Designing a minibinder against a bacterial proline racemase

A protein surface in water poses an awkward chemical problem. Its charged and polar groups already have good partners in the solvent, and a binder has to replace those it displaces while covering whatever greasy surface is on offer. Our example is a bacterial proline racemase, or possibly one domain of it, faced with a 76-residue minibinder. The structures and binding effects that follow, however plausible, are computed and have not been measured.

The target sequence is: MRWKRMLQVVECHAEGEMGKVIVGGVGPVPGETMFDKKLHLERHMDDIRKMVLFEPRGAPWHNANIILPSNNPAAAMGYVILESTEYPAMSGSNTMCVATVLLETGILPMQEPVTELTLEAPAGLIRVRCECSNGKVTASNL

The starting binder is: MLFLLDYDDETYVVKKLERNDDGTVTMYLSRYGEDDEPIALVFERVGDRWVQVDDDEIDSENLNEFLDWALENYDN

In silico complex, binder last:
């Protein structure tokens, strides 16, 4: 079989920041918390990080994020952060990319002029406030 | 949105989908990060699944879901 994995990836370019958000194709990841899911990805599914970050053709490396369901009822969604050598527990710029992508793709409902989200990172719950206009996130802060 | 595929031990980007007159679908792929001429793969509908026309068989739930979604929503 020639096919192994298909990923749905949204590139986010907030002002001055570039990132990738994997919104589909990963499947179920075992783990009670997002930290446990991060450990599972690192130990057993590290091919995903290599697929999206290790390009043979010279582009600067960027961070990536995997969107995953959260078991915490306070969180609207969870995510795991992928970097070139590690899986960080938290990153402000990656969190803002994740929030932007979740709202602009319609995965989570956007409210204008402001949407507030609670997300589960491996470090815990993160609240994000997004300013929204014309179907776009125009600013965000943690 | 990018759709990345691990195909033949390389990462590809879906560049375009075309619905052909005979009801098959052509998917154009380029290697991720490259400005290559796309390769073309052709799929036909067999029951509730998409099957690549040549000898290769797709047994990826994600690819079948992608083709179903894209043909309803994604304009090429």
């Amino acid at each position: 079989m020639r096919w192994k994995r298909m990923l749905q990836v949204v590139e986010c370019h907030a002002e001055g920041e570039m990132g990738k958000v994997i919104v589909g194709g990963v499947g179920p990841v075992p783990g009670e918390t997002m930290f446990d899911k991060k450990l599972h990805l690192e130990r057993h599914m590290d091919d995903i990080r290599k697929m999206v970050l290790f390009e043979p053709r010279g582009a600067p490396w960027h961070n990536a994020n995997i969107i995953l369901p959260s078991n915490n009822p306070a969180a609207a969604m969870g995510y795991v952060i992928l970097e070139s050598t590690e899986y960080p527990a938290m990153s402000g710029s990656n969190t803002m990319c994740v929030a932007t992508v979740l709202l602009e793709t319609g995965i989570l409902p956007m409210q204008e002029p402001v949407t507030e989200l609670t997300l589960e990172a491996p470090a815990g719950l993160i609240r994000v406030r997004c300013e929204c206009s014309n179907g776009k996130v125009t600013a965000s802060n943690l | 949105m990018l759709f990345l595929l691990d195909y033949d031990d390389e990462t590809y980007v879906v560049k375009k989908l075309e619905r052909n007159d005979d009801g098959t679908v052509t998917m154009y792929l380029s290697r991720y990060g490259e400005d290559d001429e796309p390769i073309a793969l052709v799929f036909e509908r067999v029951g509730d699944r998409w099957v690549q026309v040549d000898d290769d068989e797709i047994d990826s739930e994600n690819l079948n879901e992608f083709l179903d979604w894209a043909l309803e929503n994604y304009d090429n």

Each mutant is built on the baseline, the best design so far, and compared with it. Edits are always in the binder. At the outset, the model cannot place the binder on the target with any confidence.

We begin with threonine 11 to leucine, methionine 27 to leucine and isoleucine 58 to tyrosine, and the predicted effect on binding is neutral. This mutant does acquire a pose, with Leu11 against target Met51, Tyr58 against target Trp3, and Leu27 grazing that same tryptophan. These greasy contacts bring no clear advantage, so we keep the starting design.

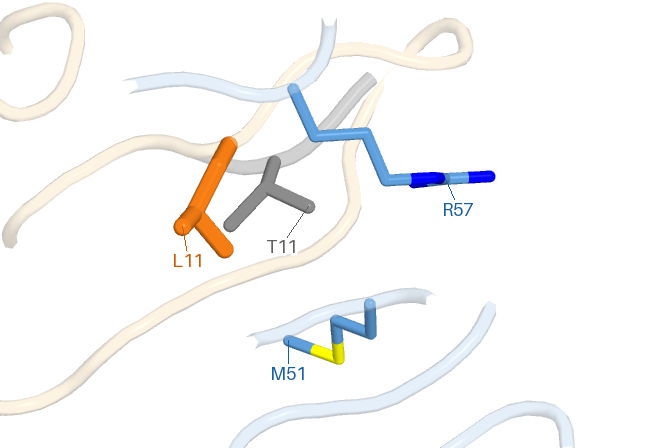
Threonine 11 to leucine near target Met51 and Arg57, with the old side chain in gray, the new one in orange and target residues in blue. Here and below, any dashes link polar atoms that lie close in one sampled model; the description keeps to bonds found in a majority of the models.

Next come methionine 1 to isoleucine and glutamine 52 to leucine. Relative to the baseline, this mutant is predicted to bind worse. Both edits introduce branched hydrocarbon side chains, but neither design docks convincingly, so there are no contacts to explain the difference. We drop both.

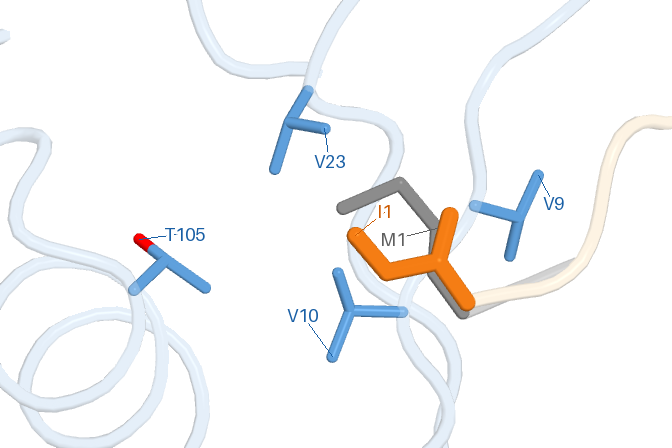
Methionine 1 to isoleucine, with target Val9, Val10, Val23 and Thr105.

Engineered into the baseline, leucine 5 to glycine, tyrosine 32 to alanine and aspartate 56 to glutamate are predicted to loosen binding. Two large side chains are stripped away, which could cost packing, though we still have no trustworthy pose to check. The baseline stays.

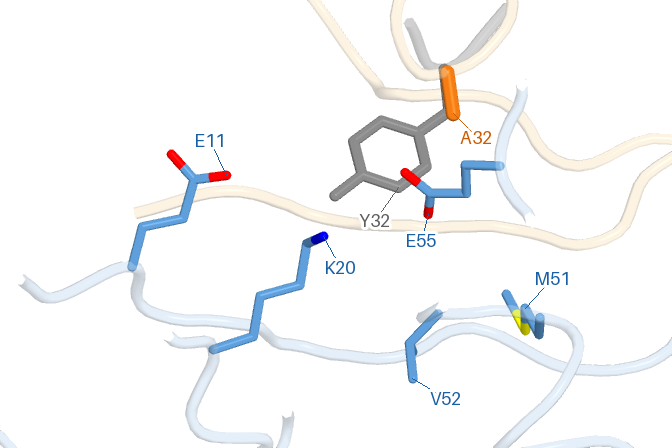
Tyrosine 32 to alanine, with target Lys20, Met51, Val52 and Glu55.

My guess, from the prediction, is that leucine 4 to valine with phenylalanine 43 to glycine weakens binding. Again the binder finds no settled position. Both edits shrink strand residues, and glycine suits strands poorly, so the fold itself may suffer. Neither is kept.

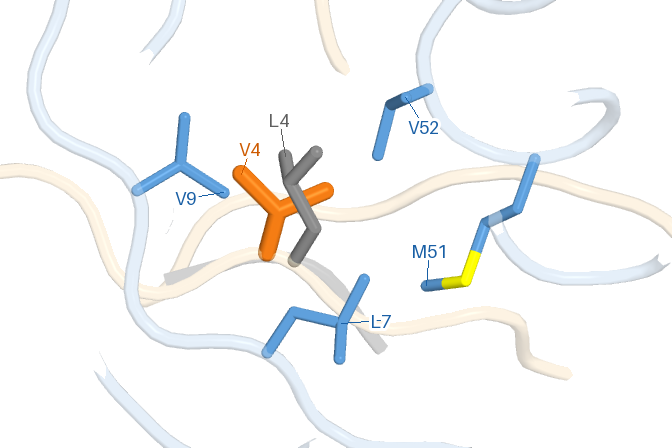
Leucine 4 to valine, with target Leu7, Val9, Met51 and Val52.

Our model suggests that leucine 5 to phenylalanine, tyrosine 7 to aspartate and aspartate 56 to glutamate together hinder recognition of the target. The first strand gains a negative charge, but with no reliable complex the cause remains open. We set these aside.

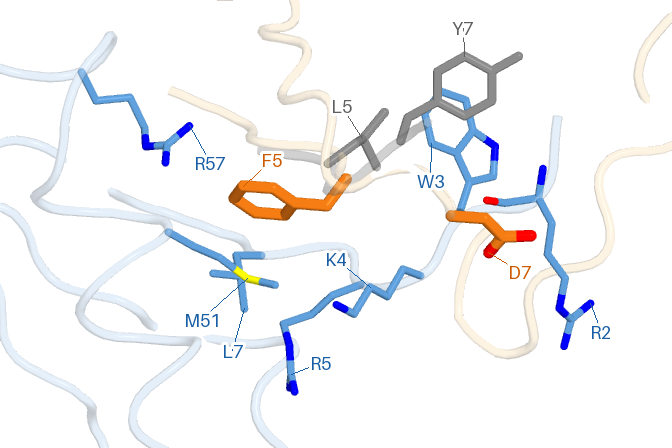
Leucine 5 to phenylalanine and tyrosine 7 to aspartate, with target Arg2, Trp3, Lys4 and Arg5.

Now take tyrosine 7 to arginine, glutamate 34 to tyrosine, leucine 41 to phenylalanine and glutamine 52 to glutamate. The computed call is strongly favorable, and a defined interface appears. Arg7, Phe41 and Glu52 all gather around target Trp3, with Glu52 also hydrogen bonding to it, while Tyr34 rests on target Pro56. Arg7 lies against target Arg2 as well, despite their like charges. Aromatic rings pack well on both tryptophan and proline, which may be part of the gain, though we cannot credit any single edit. All four enter the baseline.

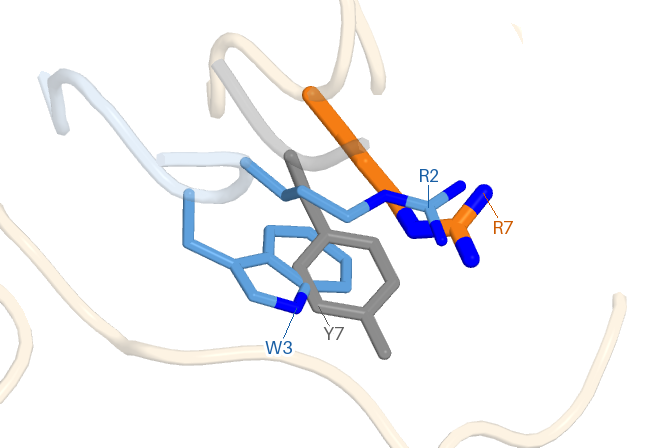
Tyrosine 7 to arginine, with target Arg2 and Trp3.

The next mutant carries leucine 2 to proline, leucine 5 to glutamine, aspartate 9 to serine and aspartate 56 to proline, and it is expected to bind far worse. The pose dissolves. In the baseline, Leu2 pairs its backbone with target Val9, Leu5 covers target Trp3 and Met6, and Asp9 and Asp56 form salt bridges with target Lys4 and Arg2, respectively. Proline has no amide hydrogen for strand pairing, glutamine is polar, and both acids are gone, so there are several plausible causes. We discard the set.

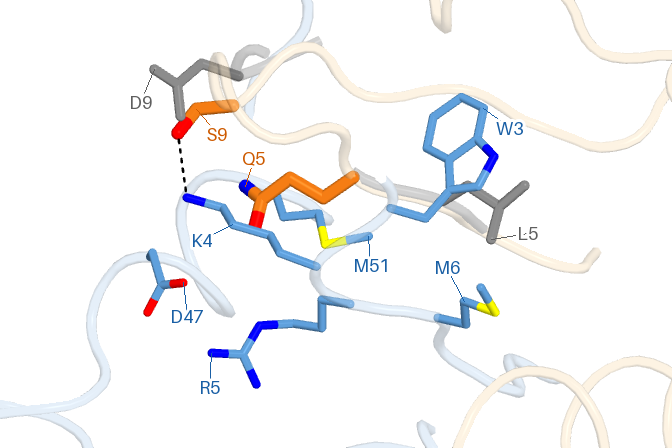
Leucine 5 to glutamine and aspartate 9 to serine, with target Trp3, Lys4, Arg5 and Met6.

Introducing leucine 2 to methionine and phenylalanine 3 to tyrosine is predicted to tighten binding. Position 2 keeps its backbone hydrogen bond to target Val9, and its side chain moves from target Glu11 onto that valine, arguably a better partner for a greasy group. Tyr3 lies on target Met6 and Gln8, just as the phenylalanine does. Elsewhere, binder Tyr32 gains a hydrogen bond to the backbone of target Val52, while binder Thr11 loses one to target Met51. We carry both edits forward.

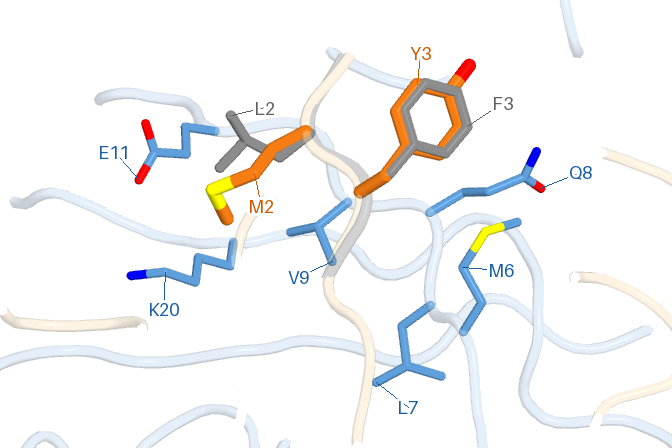
Leucine 2 to methionine and phenylalanine 3 to tyrosine, with target Met6, Gln8, Val9 and Glu11.

For methionine 2 to serine, tyrosine 34 to glutamate, aspartate 35 to glycine and phenylalanine 41 to leucine, the expectation is much weaker binding. Ser2 holds the backbone bond but no longer packs on target Val9, and Glu34 gives up target Pro56. Leu41 still reaches target Trp3, and position 35 has no lasting contact either way. Lost nonpolar packing is a reasonable suspect, and the baseline stands.

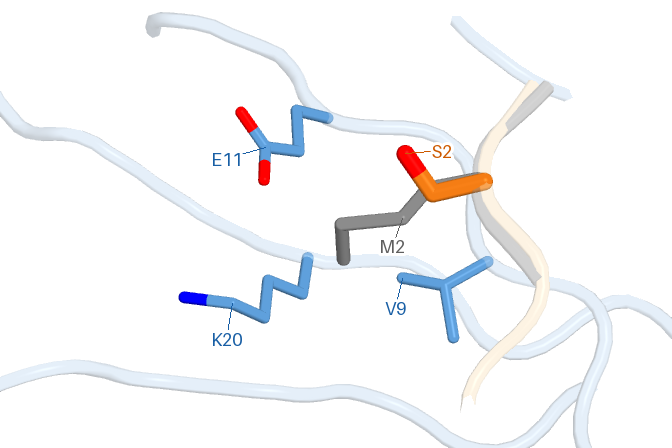
Methionine 2 to serine, with target Val9, Glu11 and Lys20.

The model suggests that leucine 4 to isoleucine with phenylalanine 43 to asparagine hinders recognition. Ile4 preserves the backbone pairing with target Leu7 and the contact with target Val9, and even adds target Met51. Asn43, however, loses the phenylalanine's contact with target Trp3. Both mutants that remove this ring fare worse, which hints at its value, although both also change position 4. We keep neither edit.

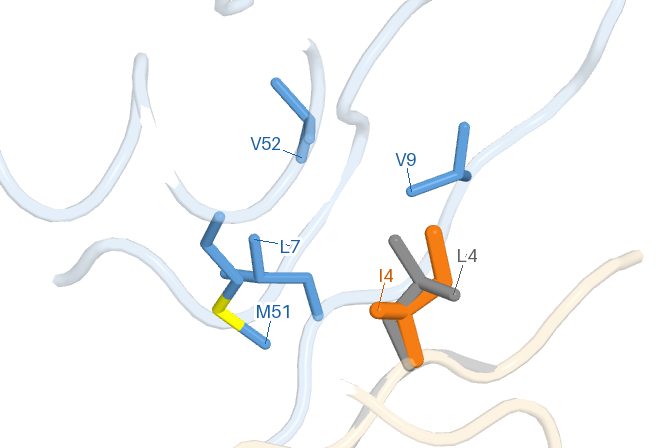
Leucine 4 to isoleucine, with target Leu7, Val9, Met51 and Val52.

We then evaluate tyrosine 34 to glutamate, aspartate 36 to glutamate, glutamate 52 to glutamine and asparagine 62 to serine, and the predicted call is strongly unfavorable. Glu34 leaves target Pro56 and only brushes target Arg57. Yet Gln52 makes a hydrogen bond to target Trp3, which the baseline glutamate merely grazes, and Ser62 retains the bond to the backbone of target Met6 while adding contact with target Gly25. Position 36 stays out of the interface. The missing tyrosine may matter, but the contacts hardly account for so large a drop. The baseline is unchanged.

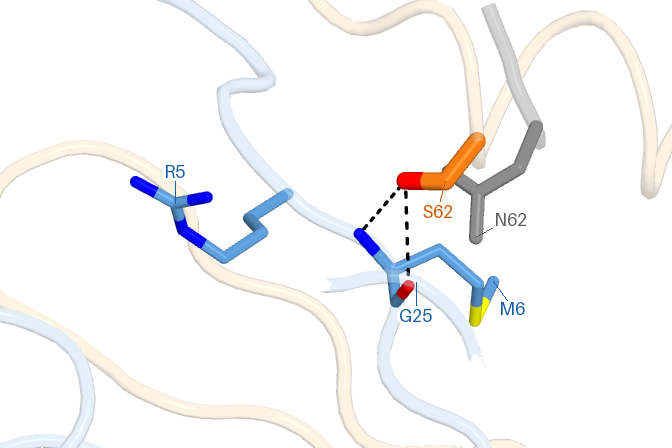
Asparagine 62 to serine, with target Arg5, Met6 and Gly25.

With tyrosine 32 to valine, phenylalanine 41 to methionine and glutamate 52 to isoleucine, the design is predicted to bind far worse than the baseline. Tyr32 packs on target Val52 and Glu55, and hydrogen bonds to the backbone of the first and also to the second. Valine has no hydroxyl, and it exchanges all this for a contact with target Phe54. Met41 still meets target Trp3, and position 52 still only skims it. The tyrosine is the most visible loss, though it is not tested alone. We reject all three.

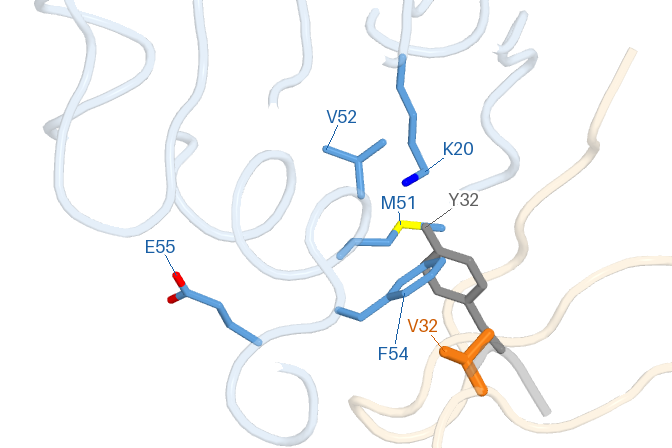
Tyrosine 32 to valine, with target Val52, Phe54 and Glu55.

Built into the baseline, aspartate 6 to lysine, aspartate 59 to leucine and serine 60 to phenylalanine are predicted to tighten binding. Two salt bridges disappear, from Asp6 to target Lys4 and from Asp59 to target Arg2, along with the backbone bonds from positions 59 and 60 to target Trp3. In exchange, Leu59 packs on that tryptophan, and Phe60 spreads across target Trp3, Lys4, Arg5 and Met6, where the serine packs only on Arg5. Lys6 keeps the backbone pairing with target Lys4 and Arg5 and lies against target Lys4 and Met51. Burying more surface may outweigh ion pairs, which must compete with water. This becomes the baseline.

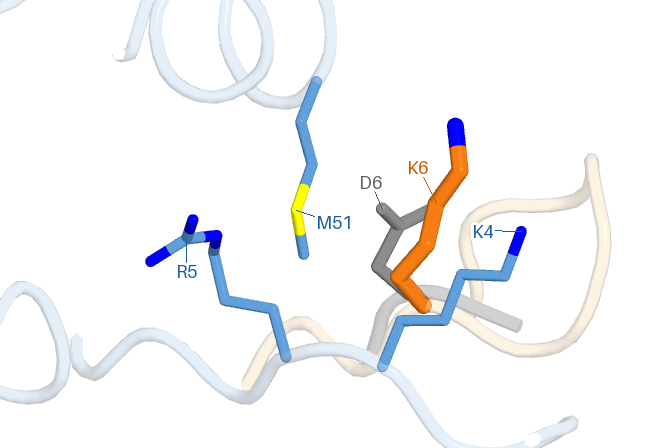
Aspartate 6 to lysine, with target Lys4, Arg5 and Met51.

I expect methionine 1 to phenylalanine with leucine 59 to valine to weaken binding greatly. Phe1 keeps target Gln8 and Val10 but trades target Val23 for Thr105. The shorter Val59 scarcely reaches target Trp3, and binder Glu57 shifts a hydrogen bond from the backbone of that tryptophan to target Met1. A poorer fit at either position could be responsible. We leave both out.

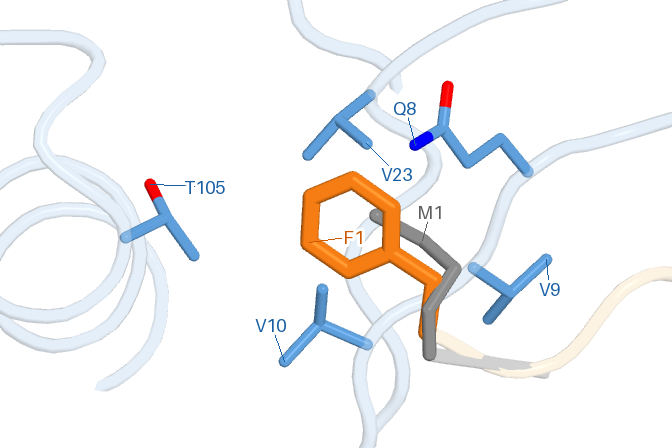
Methionine 1 to phenylalanine, with target Gln8, Val10, Val23 and Thr105.

Our model suggests that aspartate 8 to arginine and leucine 63 to tyrosine severely hinder recognition. It can no longer place the binder. Asp8 holds target Arg2 through both a backbone hydrogen bond and a salt bridge, and an arginine would turn the charge attraction into repulsion. Leu63 packs on target Trp3, where tyrosine may be too bulky. The baseline stays.

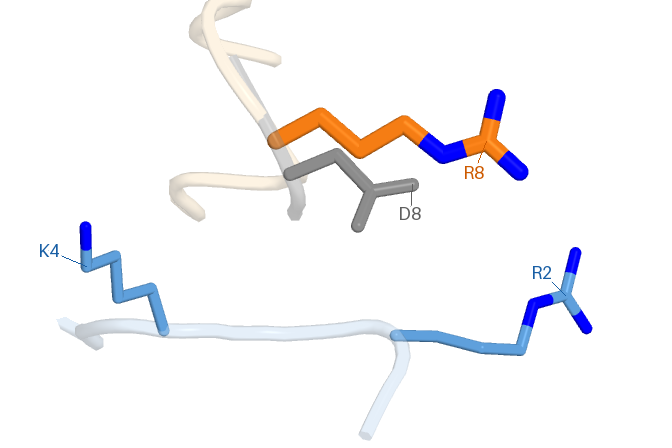
Aspartate 8 to arginine, with target Arg2 and Lys4.

For methionine 2 to isoleucine, leucine 59 to tyrosine and phenylalanine 60 to asparagine, the computed call is strongly unfavorable. Ile2 reproduces the methionine's contacts with target Val9. Tyr59 leaves target Trp3 and just grazes target Met1. Asn60 still touches the tryptophan and bonds to the backbone of target Lys4, but lacks the phenylalanine's broad coverage. A new hydrogen bond seems a poor return for that lost packing, and we do not adopt these edits.

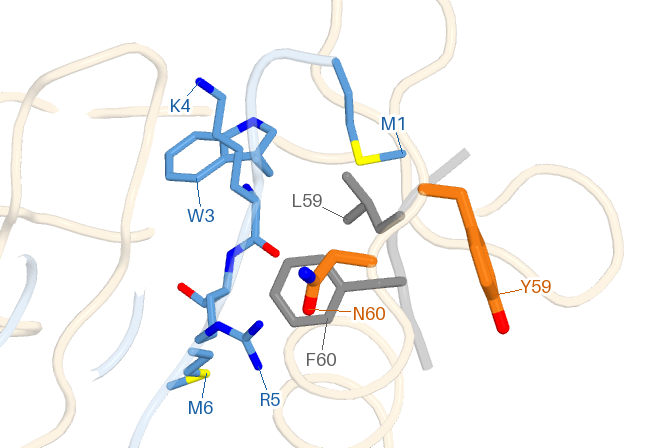
Phenylalanine 60 to asparagine and leucine 59 to tyrosine, with target Met1, Trp3, Lys4, Arg5 and Met6.

Now consider methionine 2 to lysine, arginine 7 to tyrosine and tyrosine 34 to glutamate. Relative to the baseline, this mutant is expected to bind far worse. The electrostatics look attractive: Lys2 forms a salt bridge with target Glu11, Glu34 forms one with target Arg57, and Tyr7 replaces a like-charge encounter with a hydrogen bond to target Arg2. But the side-chain packing on target Val9 and Pro56 is gone, and the ion pairs apparently do not make up for it. We keep the baseline.

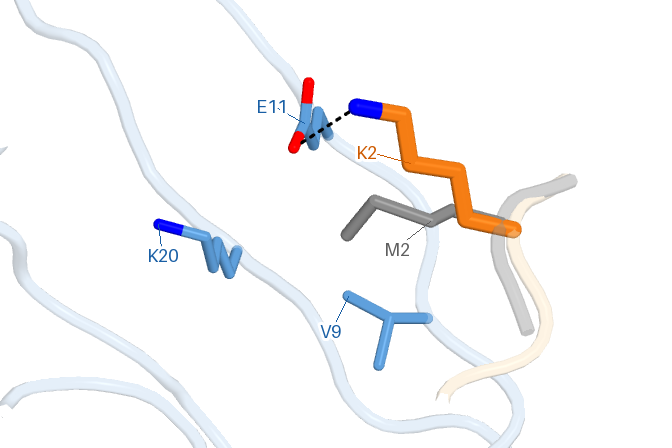
Methionine 2 to lysine, with target Val9, Glu11 and Lys20.

The best design overall is therefore the one that gained Lys6, Leu59 and Phe60, on top of Met2, Tyr3, Arg7, Tyr34, Phe41 and Glu52. It has a confidently modelled interface and is predicted to bind far better than the start.

Its sequence is: MMYLLKRDDETYVVKKLERNDDGTVTMYLSRYGYDDEPIAFVFERVGDRWVEVDDDEILFENLNEFLDWALENYDN

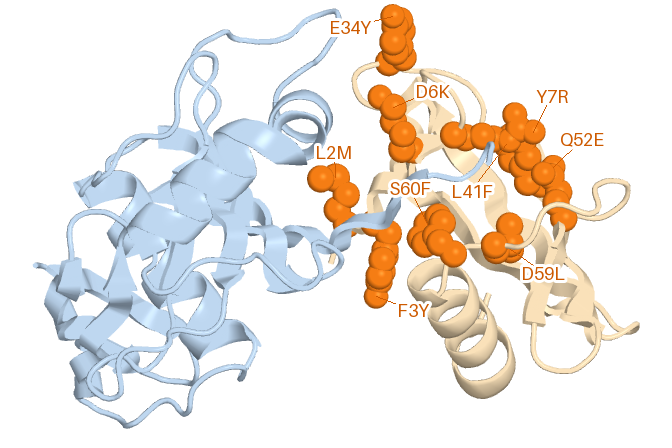
The final complex, with the target in pale blue, the binder in pale orange and the side chains that differ from the start as orange spheres.

So what does this target want? The predictions favor a binder strand that pairs with the target's N-terminal stretch, using backbone bonds from binder positions 2, 4, 6 and 8 to target Val9, Leu7, Arg5, Lys4 and Arg2. They favor a greasy side chain such as methionine at position 2 and an acid at position 8, facing target Arg2. Above all, they favor enclosing target Trp3, with leucines at 5, 29, 59 and 63 and phenylalanines at 41, 43 and 60, joined by Arg7 and Glu52. Tyrosines at 32 and 34 add a second patch, on target Val52, Glu55 and Pro56.

The predictions argue against proline in the pairing strand, a positive charge at position 8, shrinking the side chains around the tryptophan or swapping its leucines for tyrosine, and giving up nonpolar packing to gain a salt bridge. Every mutant combines several edits, so these preferences describe a pattern and cannot be pinned on single residues.